# Side-chain replacements in a minibinder against a fungal acyl carrier protein

The most distinctive residue of this site is a serine set between an aspartate and a leucine, the motif at which acyl carrier proteins hold their phosphopantetheine arm. The target is the acyl carrier protein of Serpula lacrymans var. lacrymans, and the binder is a helical protein of 94 residues. Binding has not been measured; every structure and effect described here is a computed prediction.

Target sequence: MFLRRLCNIANGTRRPSSVPHRLPHIRFSAAASLTRDNVQARVLNVVRGFEKVDSVKLSVDSSFAENLGLDSLDTVELVMAMEEEFAIEIPDAEADGIKTVQQAIEYIAKTPEAH

Starting binder sequence: QSISFAHALRLLRRLFRRFERLSPEGGILWFFDALILLAERFGRGNEELYREFQKAWERAERRLGKADPEDYARWKRAMQEFFRELIDFLERQQ

Here is the predicted structure of the unmutated complex.
Amino acid sequence: MFLRRLCNIANGTRRPSSVPHRLPHIRFSAAASLTRDNVQARVLNVVRGFEKVDSVKLSVDSSFAENLGLDSLDTVELVMAMEEEFAIEIPDAEADGIKTVQQAIEYIAKTPEAH
Amino acid sequence: QSISFAHALRLLRRLFRRFERLSPEGGILWFFDALILLAERFGRGNEELYREFQKAWERAERRLGKADPEDYARWKRAMQEFFRELIDFLERQQ
Repeated sequence: MFLRRLCNIANGTRRPSSVPHRLPHIRFSAAASLTRDNVQARVLNVVRGFEKVDSVKLSVDSSFAENLGLDSLDTVELVMAMEEEFAIEIPDAEADGIKTVQQAIEYIAKTPEAH
Repeated sequence: QSISFAHALRLLRRLFRRFERLSPEGGILWFFDALILLAERFGRGNEELYREFQKAWERAERRLGKADPEDYARWKRAMQEFFRELIDFLERQQ
């Protein structure tokens, strides 16, 4: 009864890769913190990095599964990509509740170690 | 698209952590779907990694043998060994 799909051939396409640079003006004595606009822009950029994601359909309101077509493995990879982008760890219980772009922004914006 | 050994290791560690929390009451079907997708991802992206996945999987199947399908504990141990073997391989590549 085992998974014969494991032997099937995948059709891959090359995906563009981009890494946002840190803001160059973090040099003032006042502590710089993440703005919601900064978090939003970076989250959207992370999501755009996924091959399945149609940029035209991508918005703050997008559901990863329902609107963007991300499967169960894609959502794990998405959480990992956000962890890398913001240098945080997202516990599995919290990650399970992140189903939309807006929810990701809200989680990261309230996370004190995010940067 | 290709997948590096470093990225595969991060992904497998996260999936293994989630696997460790599975219970007989739920999540098993989701987890098997994730494994199928993982194998497809490796097959598209890294031929050597895919071959190592297949080897580890075949060893896990042999350990299960003709085991009672209701023996969750035996199934879980076989899958734990599957993850450990593949993660150990990837750690040696670091």

At the outset, the binder's first helix lays L11 against target L73, V76, E77 and M80, while its H7, R10, R14, R17 and R18 meet acidic side chains. The second helix covers target D71, S72 and L73. Each trial alters the parent sequence, meaning the best design so far, and is judged against it.

## 1. R14F and R44W

Together, R14F and R44W give a large predicted loss. In the parent sequence, R14 of helix 1 rests on target V76, forms salt bridges with E83 and D92, and hydrogen-bonds to the backbone of I90. Binder R44, in helix 2, has no consistent partner. The variant cannot be placed reliably on the target. Phenylalanine's lack of charge is a plausible cause, though this trial does not separate the replacements.

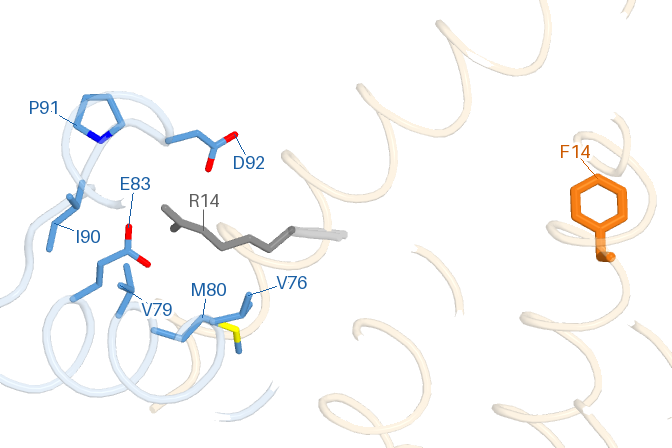
R14F overlaid on the parent's pose, with the old side chain gray, the new one orange, and target residues including V76, E83, I90 and D92 blue. Each close-up shows one of several predicted models, with close polar atoms joined by dashes; some don't hold up in repeat predictions, and the text doesn't count them.

## 2. R10A, L11F and R14N

The combination of R10A, L11F and R14N is expected to hurt severely. It removes the helix 1 charges that pair with target E84, E83 and D92, and enlarges the leucine lying among target L73, V76 and M80. No dependable binding mode emerges, so lost charge and possible crowding cannot be told apart.

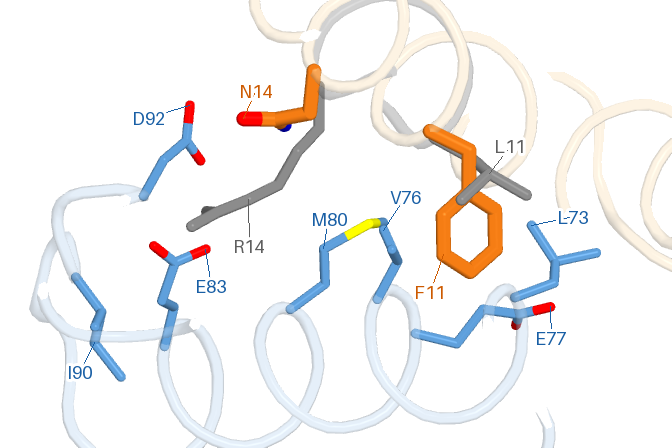
R14N and L11F overlaid on the parent's pose, near target L73, V76, M80, E83 and D92.

## 3. L37M

L37M brings a predicted gain and enters the parent sequence. At this helix 2 position, leucine and methionine both lie against target D71 and L73. The unbranched, more flexible methionine may fit this partly polar spot more easily, but the unchanged partners offer no clear explanation.

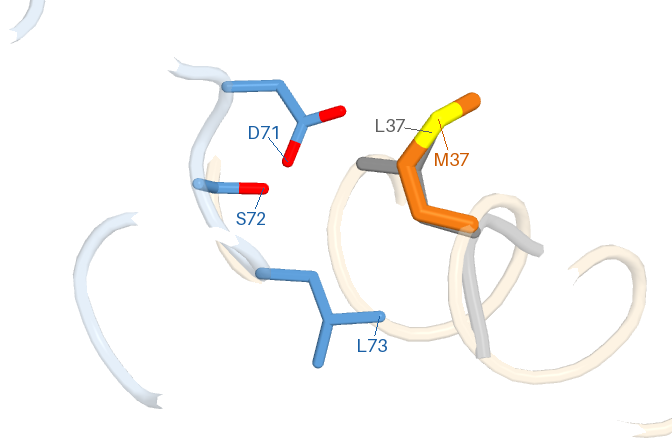
L37M beside target D71, S72 and L73.

## 4. L11E, L15H and R17I

A large loss is predicted for L11E, L15H and R17I. In helix 1 of the parent, L11 contacts target L73, E77 and M80, L15 contacts target V76, and R17 pairs with target D92. The variant has no credible docked position. Burying an acid near target E77, making a greasy contact polar and removing a salt bridge could each contribute.

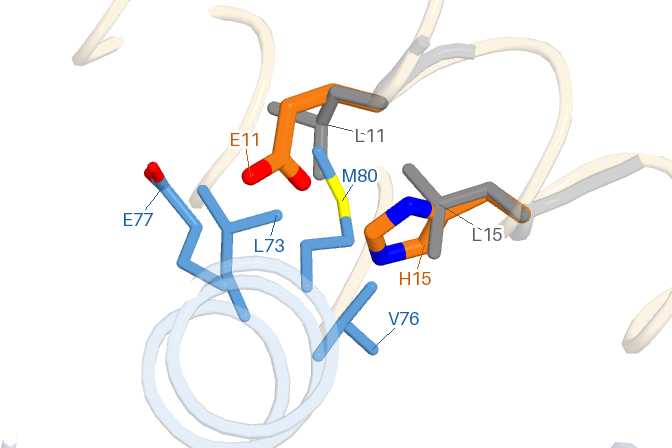
L11E and L15H overlaid on the parent's pose, with target L73, V76, E77 and M80.

## 5. R14F

On its own, R14F is expected to hurt greatly. The arginine lies along target V76 and M80, its charged tip reaching E83, D92 and the I90 backbone. With phenylalanine the complex is no longer modelled with confidence, so a loss like that of trial 1 does not require R44W. Hydrophobic bulk seems a poor substitute for positive charge here.

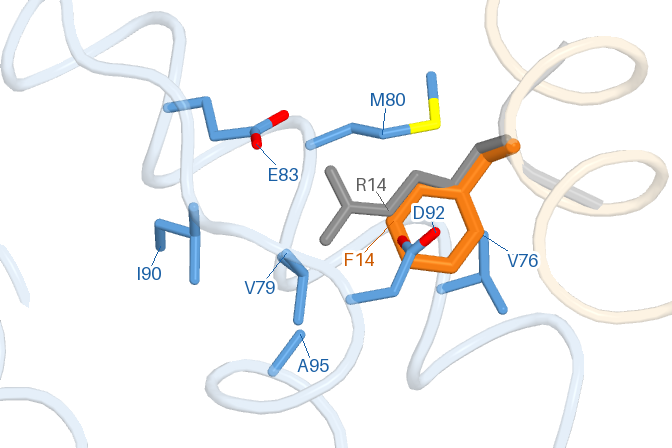
R14F overlaid on the parent's pose, among target V76, M80, E83, I90 and D92.

## 6. D33E and M37S

D33E with M37S is expected to help, and both are carried forward. In helix 2, the longer E33 keeps the hydrogen bond to target S72, adds one to its backbone and lies against D71 and S72. Binder S37 now hydrogen-bonds to target D71 while still touching L73. The binder shifts, and its W30 and A34 gain contacts with target S72. Better polar complementarity may underlie the gain, though neither replacement can claim it alone.

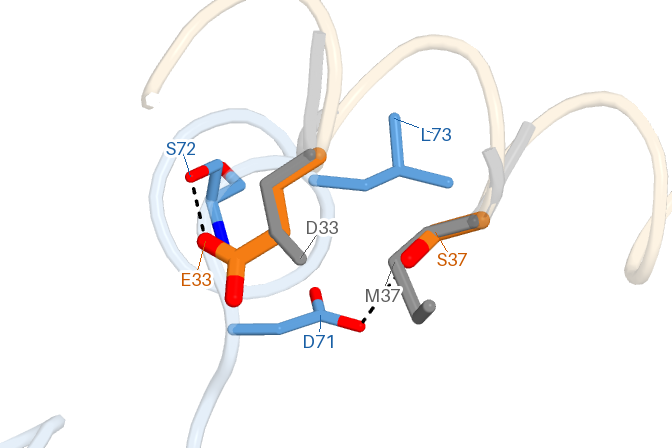
D33E and M37S at target D71, S72 and L73, with the old binder overlaid on the new pose.

## 7. S4M, L15M and R92K

The replacements S4M, L15M and R92K produce a large predicted loss. Binder positions 4, in a loop, and 92, in helix 4, have no stable target partner before or after. In helix 1, L15 sits against target V76, whereas M15 only grazes target L73. The binder moves, and its R14 loses packing with target M80, as do its R18 and R21 with target D92. Position 15 is the natural suspect, but it is not tested alone.

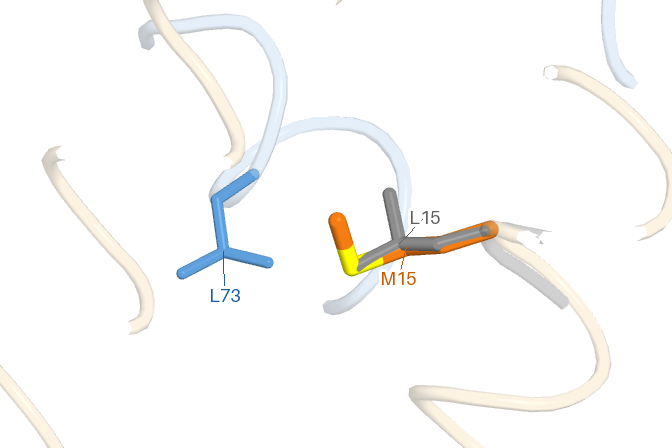
L15M near target L73, with the old binder overlaid on the new pose.

## 8. R10S

R10S is expected to hurt. Both side chains merely brush target M80 from helix 1, so direct contacts do not explain the result. The binder shifts and its L15 leaves target V76. Weaker long-range attraction to this acidic surface is one possible reason.

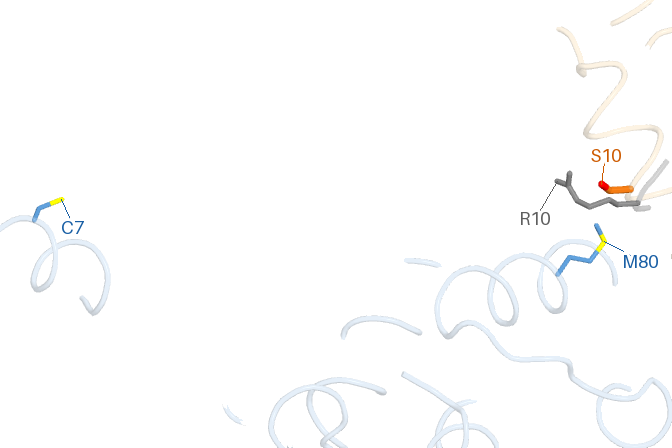
R10S with target C7 and M80.

## 9. R14H and R21H

For R14H with R21H, the predicted loss is large. Binder H14 still lies on target V76 and M80, but the links to E83, D92 and I90 disappear. Further along helix 1, H21 gives up arginine's salt bridge to target D96 and scarcely reaches D92. Histidine is shorter and mostly neutral, which suggests that packing without charge is insufficient on this face.

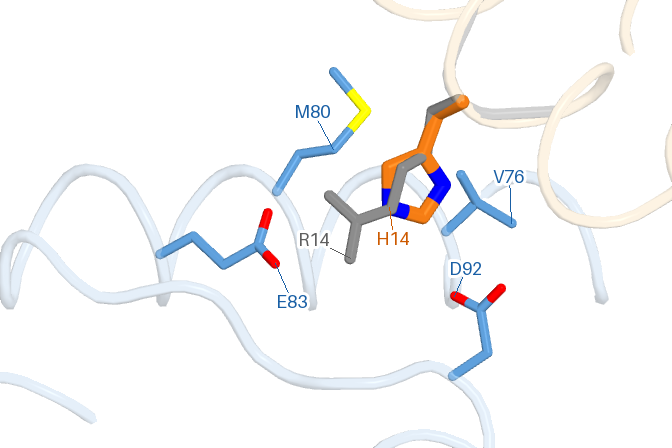
R14H among target V76, M80, E83 and D92, with the old binder overlaid on the new pose.

## 10. R14K

R14K is expected to make little difference, and the parent sequence keeps arginine. Lysine preserves the packing against target V76 and M80 and the salt bridge to E83, while losing the links to D92 and I90. Binder R10 also picks up target E83, which may compensate. The essential feature at position 14 appears to be a long aliphatic stem ending in a positive charge.

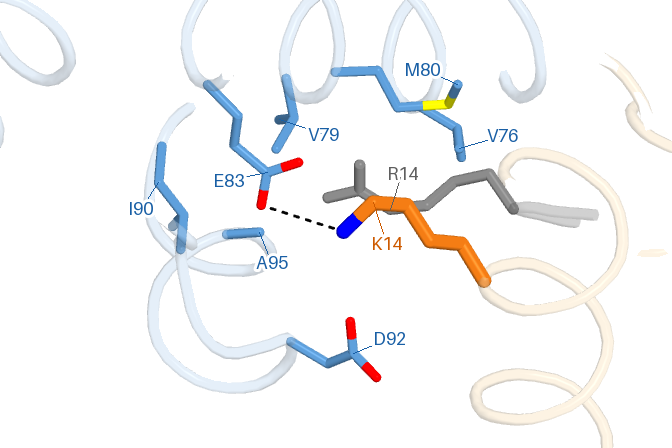
R14K among target V76, M80, E83, I90 and D92.

## 11. S37L

S37L, which restores the starting residue, leads to a large predicted loss. Leucine touches target D71 and L73 but cannot supply serine's hydrogen bond to D71. Nearby, binder W30 loses its hydrogen bonds to target S72, and binder E33 its packing against target D71. With E33 present, a small hydroxyl side chain seems to suit this spot much better than leucine.

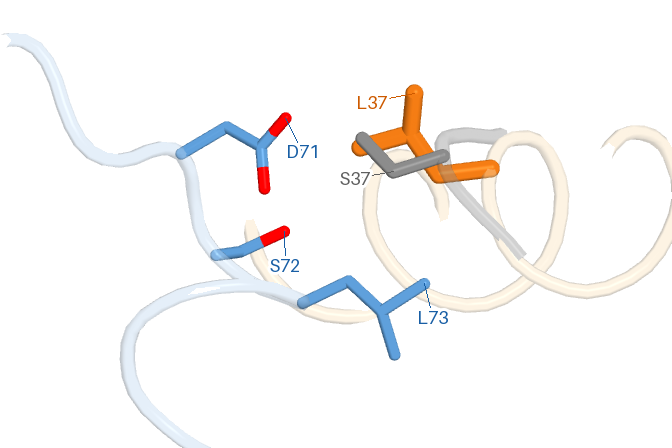
S37L beside target D71, S72 and L73.

## 12. R14I, R21W and W30R

Combining R14I, R21W and W30R is expected to hurt badly. Helix 1 loses arginines that pair with target E83, D92 and D96, and helix 2 loses the tryptophan that covers target S72 and V76 and hydrogen-bonds to the serine. The variant's placement is too uncertain for blame to be apportioned.

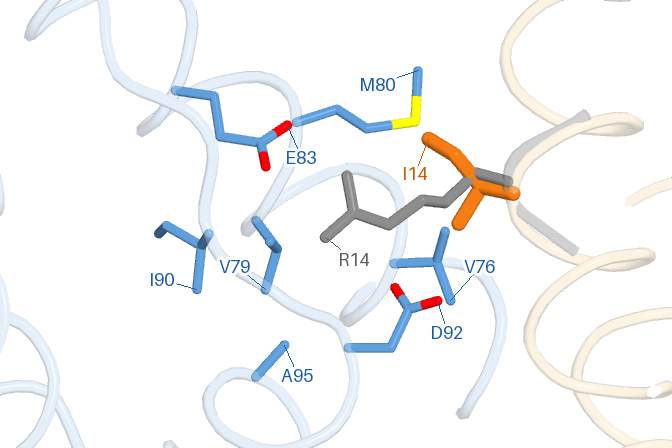
R14I overlaid on the parent's pose, among target V76, M80, E83, I90 and D92.

## 13. A34T

A gain is predicted for A34T, which joins the parent sequence. In helix 2, alanine sits against target S72 and L73, whereas threonine only skims S72. The binder resettles, bringing its H7 onto target M80, its R10 to target E83 and its L15 onto target L73, although some contacts go, including that of binder R14 with target M80. The benefit is probably indirect, arising from this repositioning.

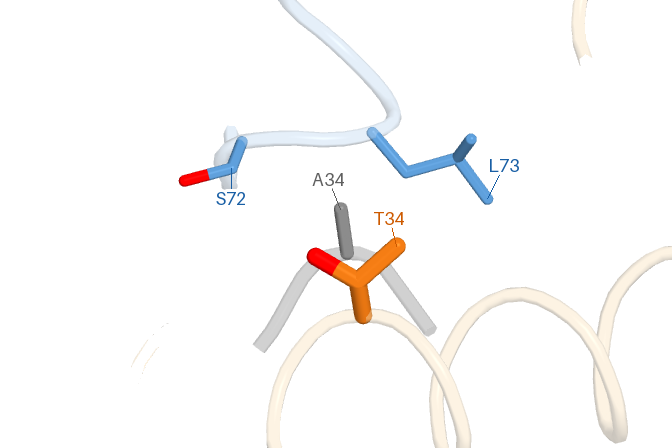
A34T next to target S72 and L73.

## 14. Q1G

Q1G leaves the prediction essentially unchanged and is not retained. The glutamine at the binder's N-terminus makes only glancing contact with target E51, and glycine has no lasting partner. Although the pose moves, so marginal a contact appears to matter little.

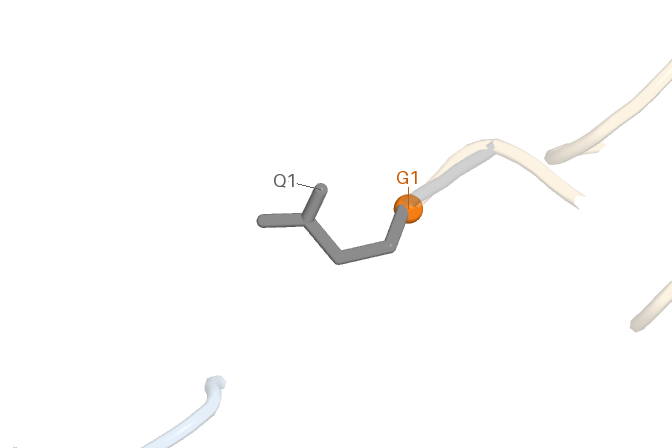
Q1G with the old binder overlaid on the new pose and no target residue near enough to be drawn.

## 15. R17H

R17H results in a predicted loss. In helix 1, histidine stays against target D92 but exchanges the salt bridge there for a hydrogen bond to D96. One turn away, binder R21 also loses its salt bridges to target D92 and D96. A hydrogen bond apparently does not repay the lost charge pairing.

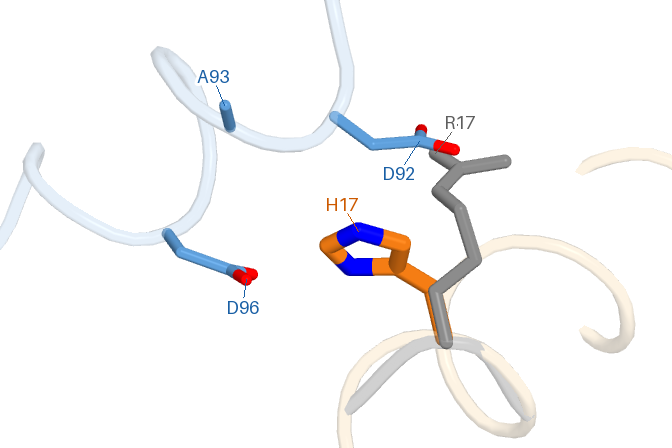
R17H near target D92, A93 and D96, with the old binder overlaid on the new pose.

## 16. R44I

R44I is expected neither to help nor to hurt, so the parent sequence stands. Neither side chain engages the target consistently from helix 2. The binder shifts and its R41 meets target V19, without evident benefit. This arginine, lying outside the interface, seems dispensable.

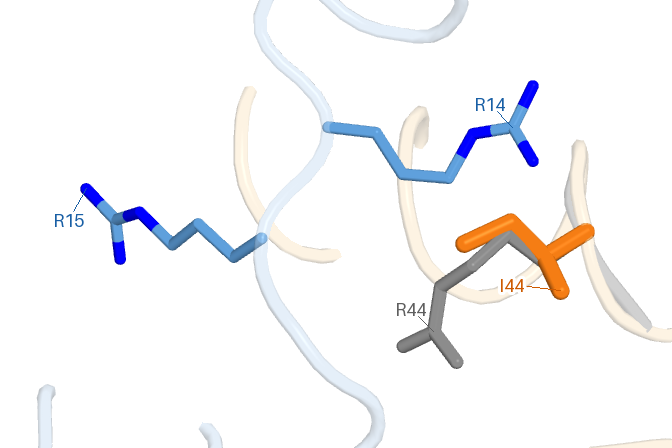
R44I near the target's own R14 and R15, with the old binder overlaid on the new pose.

## 17. Q1E, R14P and R17L

Q1E, R14P and R17L together carry a large predicted loss. Binder P14 still touches target V76, and binder L17 target D92, but the salt bridges from both positions vanish, as does the hydrogen bond to target I90. Binder E1 has no regular partner. Lost charge is a likely cause, and proline, which lacks a backbone NH, may also distort helix 1.

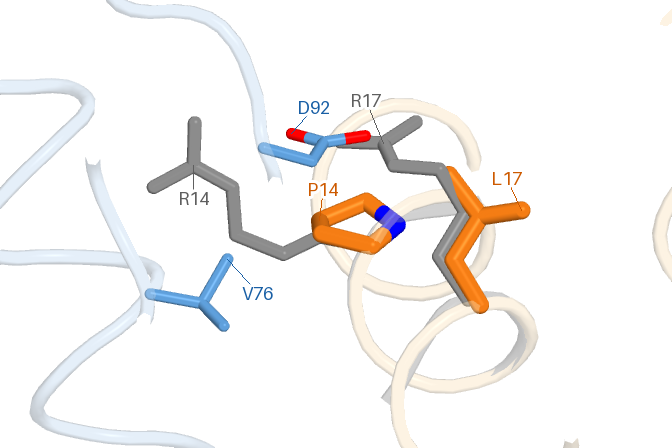
R14P and R17L at target V76 and D92, with the old binder overlaid on the new pose.

## 18. Q1S, H7Y and R18L

The set Q1S, H7Y and R18L is expected to help and passes into the parent sequence. In helix 1, Y7 keeps histidine's hydrogen bond to target E77 and its contact with M80, and adds packing against E77. Binder L18 gives up a salt bridge to target D96 and lightly touches V76, while binder S1 has no settled contact. The larger aromatic ring is an attractive explanation, but the pose also moves and no replacement is isolated.

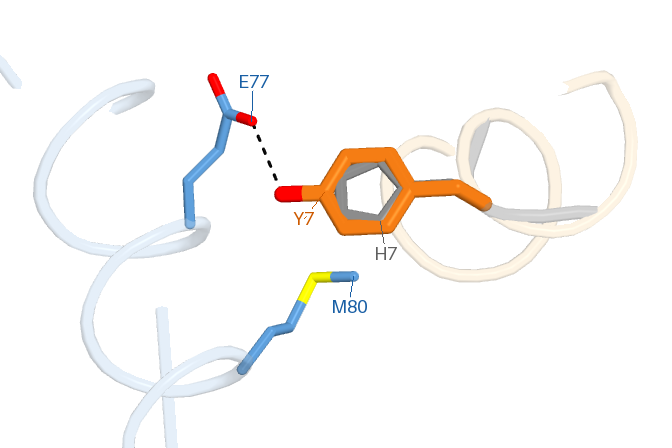
H7Y against target E77 and M80, with the old binder overlaid on the new pose.

## 19. S37Y

With S37Y, a large loss is predicted. Tyrosine still contacts target L73, but hydrogen-bonds to E77 in place of D71. As the binder shifts, its Y7 loses hold of target E77 and its L11 leaves target L73. A hydroxyl alone appears insufficient, since on a long ring it misses the aspartate and may compete with helix 1 for the glutamate.

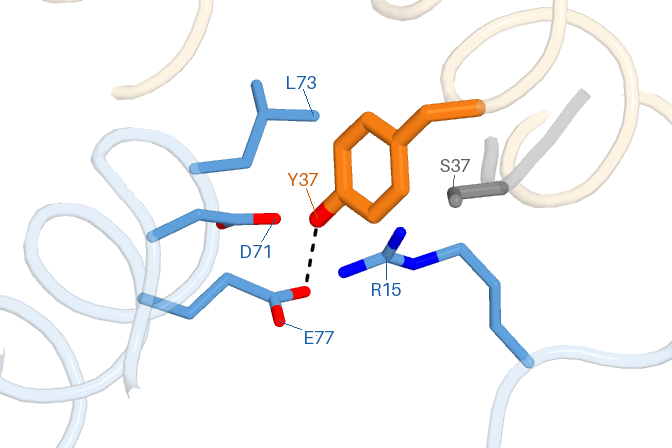
S37Y with target R15, D71, L73 and E77.

## The resulting design

The best design is that of trial 18, a large predicted gain over the start, with a confidently modelled interface. Relative to the starting sequence it carries Q1S, H7Y, R18L, D33E, A34T and L37S.

Final binder sequence: SSISFAYALRLLRRLFRLFERLSPEGGILWFFETLISLAERFGRGNEELYREFQKAWERAERRLGKADPEDYARWKRAMQEFFRELIDFLERQQ

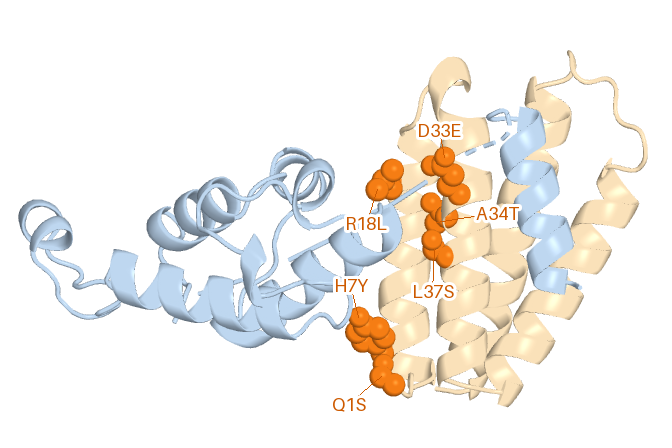
The final complex, with the target pale blue, the binder pale orange and the side chains that differ from the start as orange spheres.

## What the target asks of a binder

The predictions favor a hydrophobic centre bordered by positive charge. Binder L11, L15 and L38 cover the patch formed by target L73, V76 and M80, with binder Y7 and R41 engaging target E77 at its edge. The clearest preference is for a long cation at binder position 14, either arginine or lysine, that crosses target V76 to reach E83. Arginine is also favored at binder positions 10 and 17, facing target E83 and D92. Binder R21 pairs with target D92 and D96, although it is altered only in combination. Not every arginine is needed, as the best design lacks R18 and position 44 tolerates isoleucine.

Around target S72, the predictions favor side chains able to hydrogen-bond. Binder W30 meets the serine itself, and a small serine at binder position 37, adopted together with E33, reaches target D71. Threonine is preferred to alanine at position 34, despite little direct contact.

They disfavor uncharged residues at binder position 14, histidine at 17, serine at 10, and leucine or tyrosine in place of S37. Replacing binder L11 or L15 also looks risky, although that evidence comes only from trials with several replacements.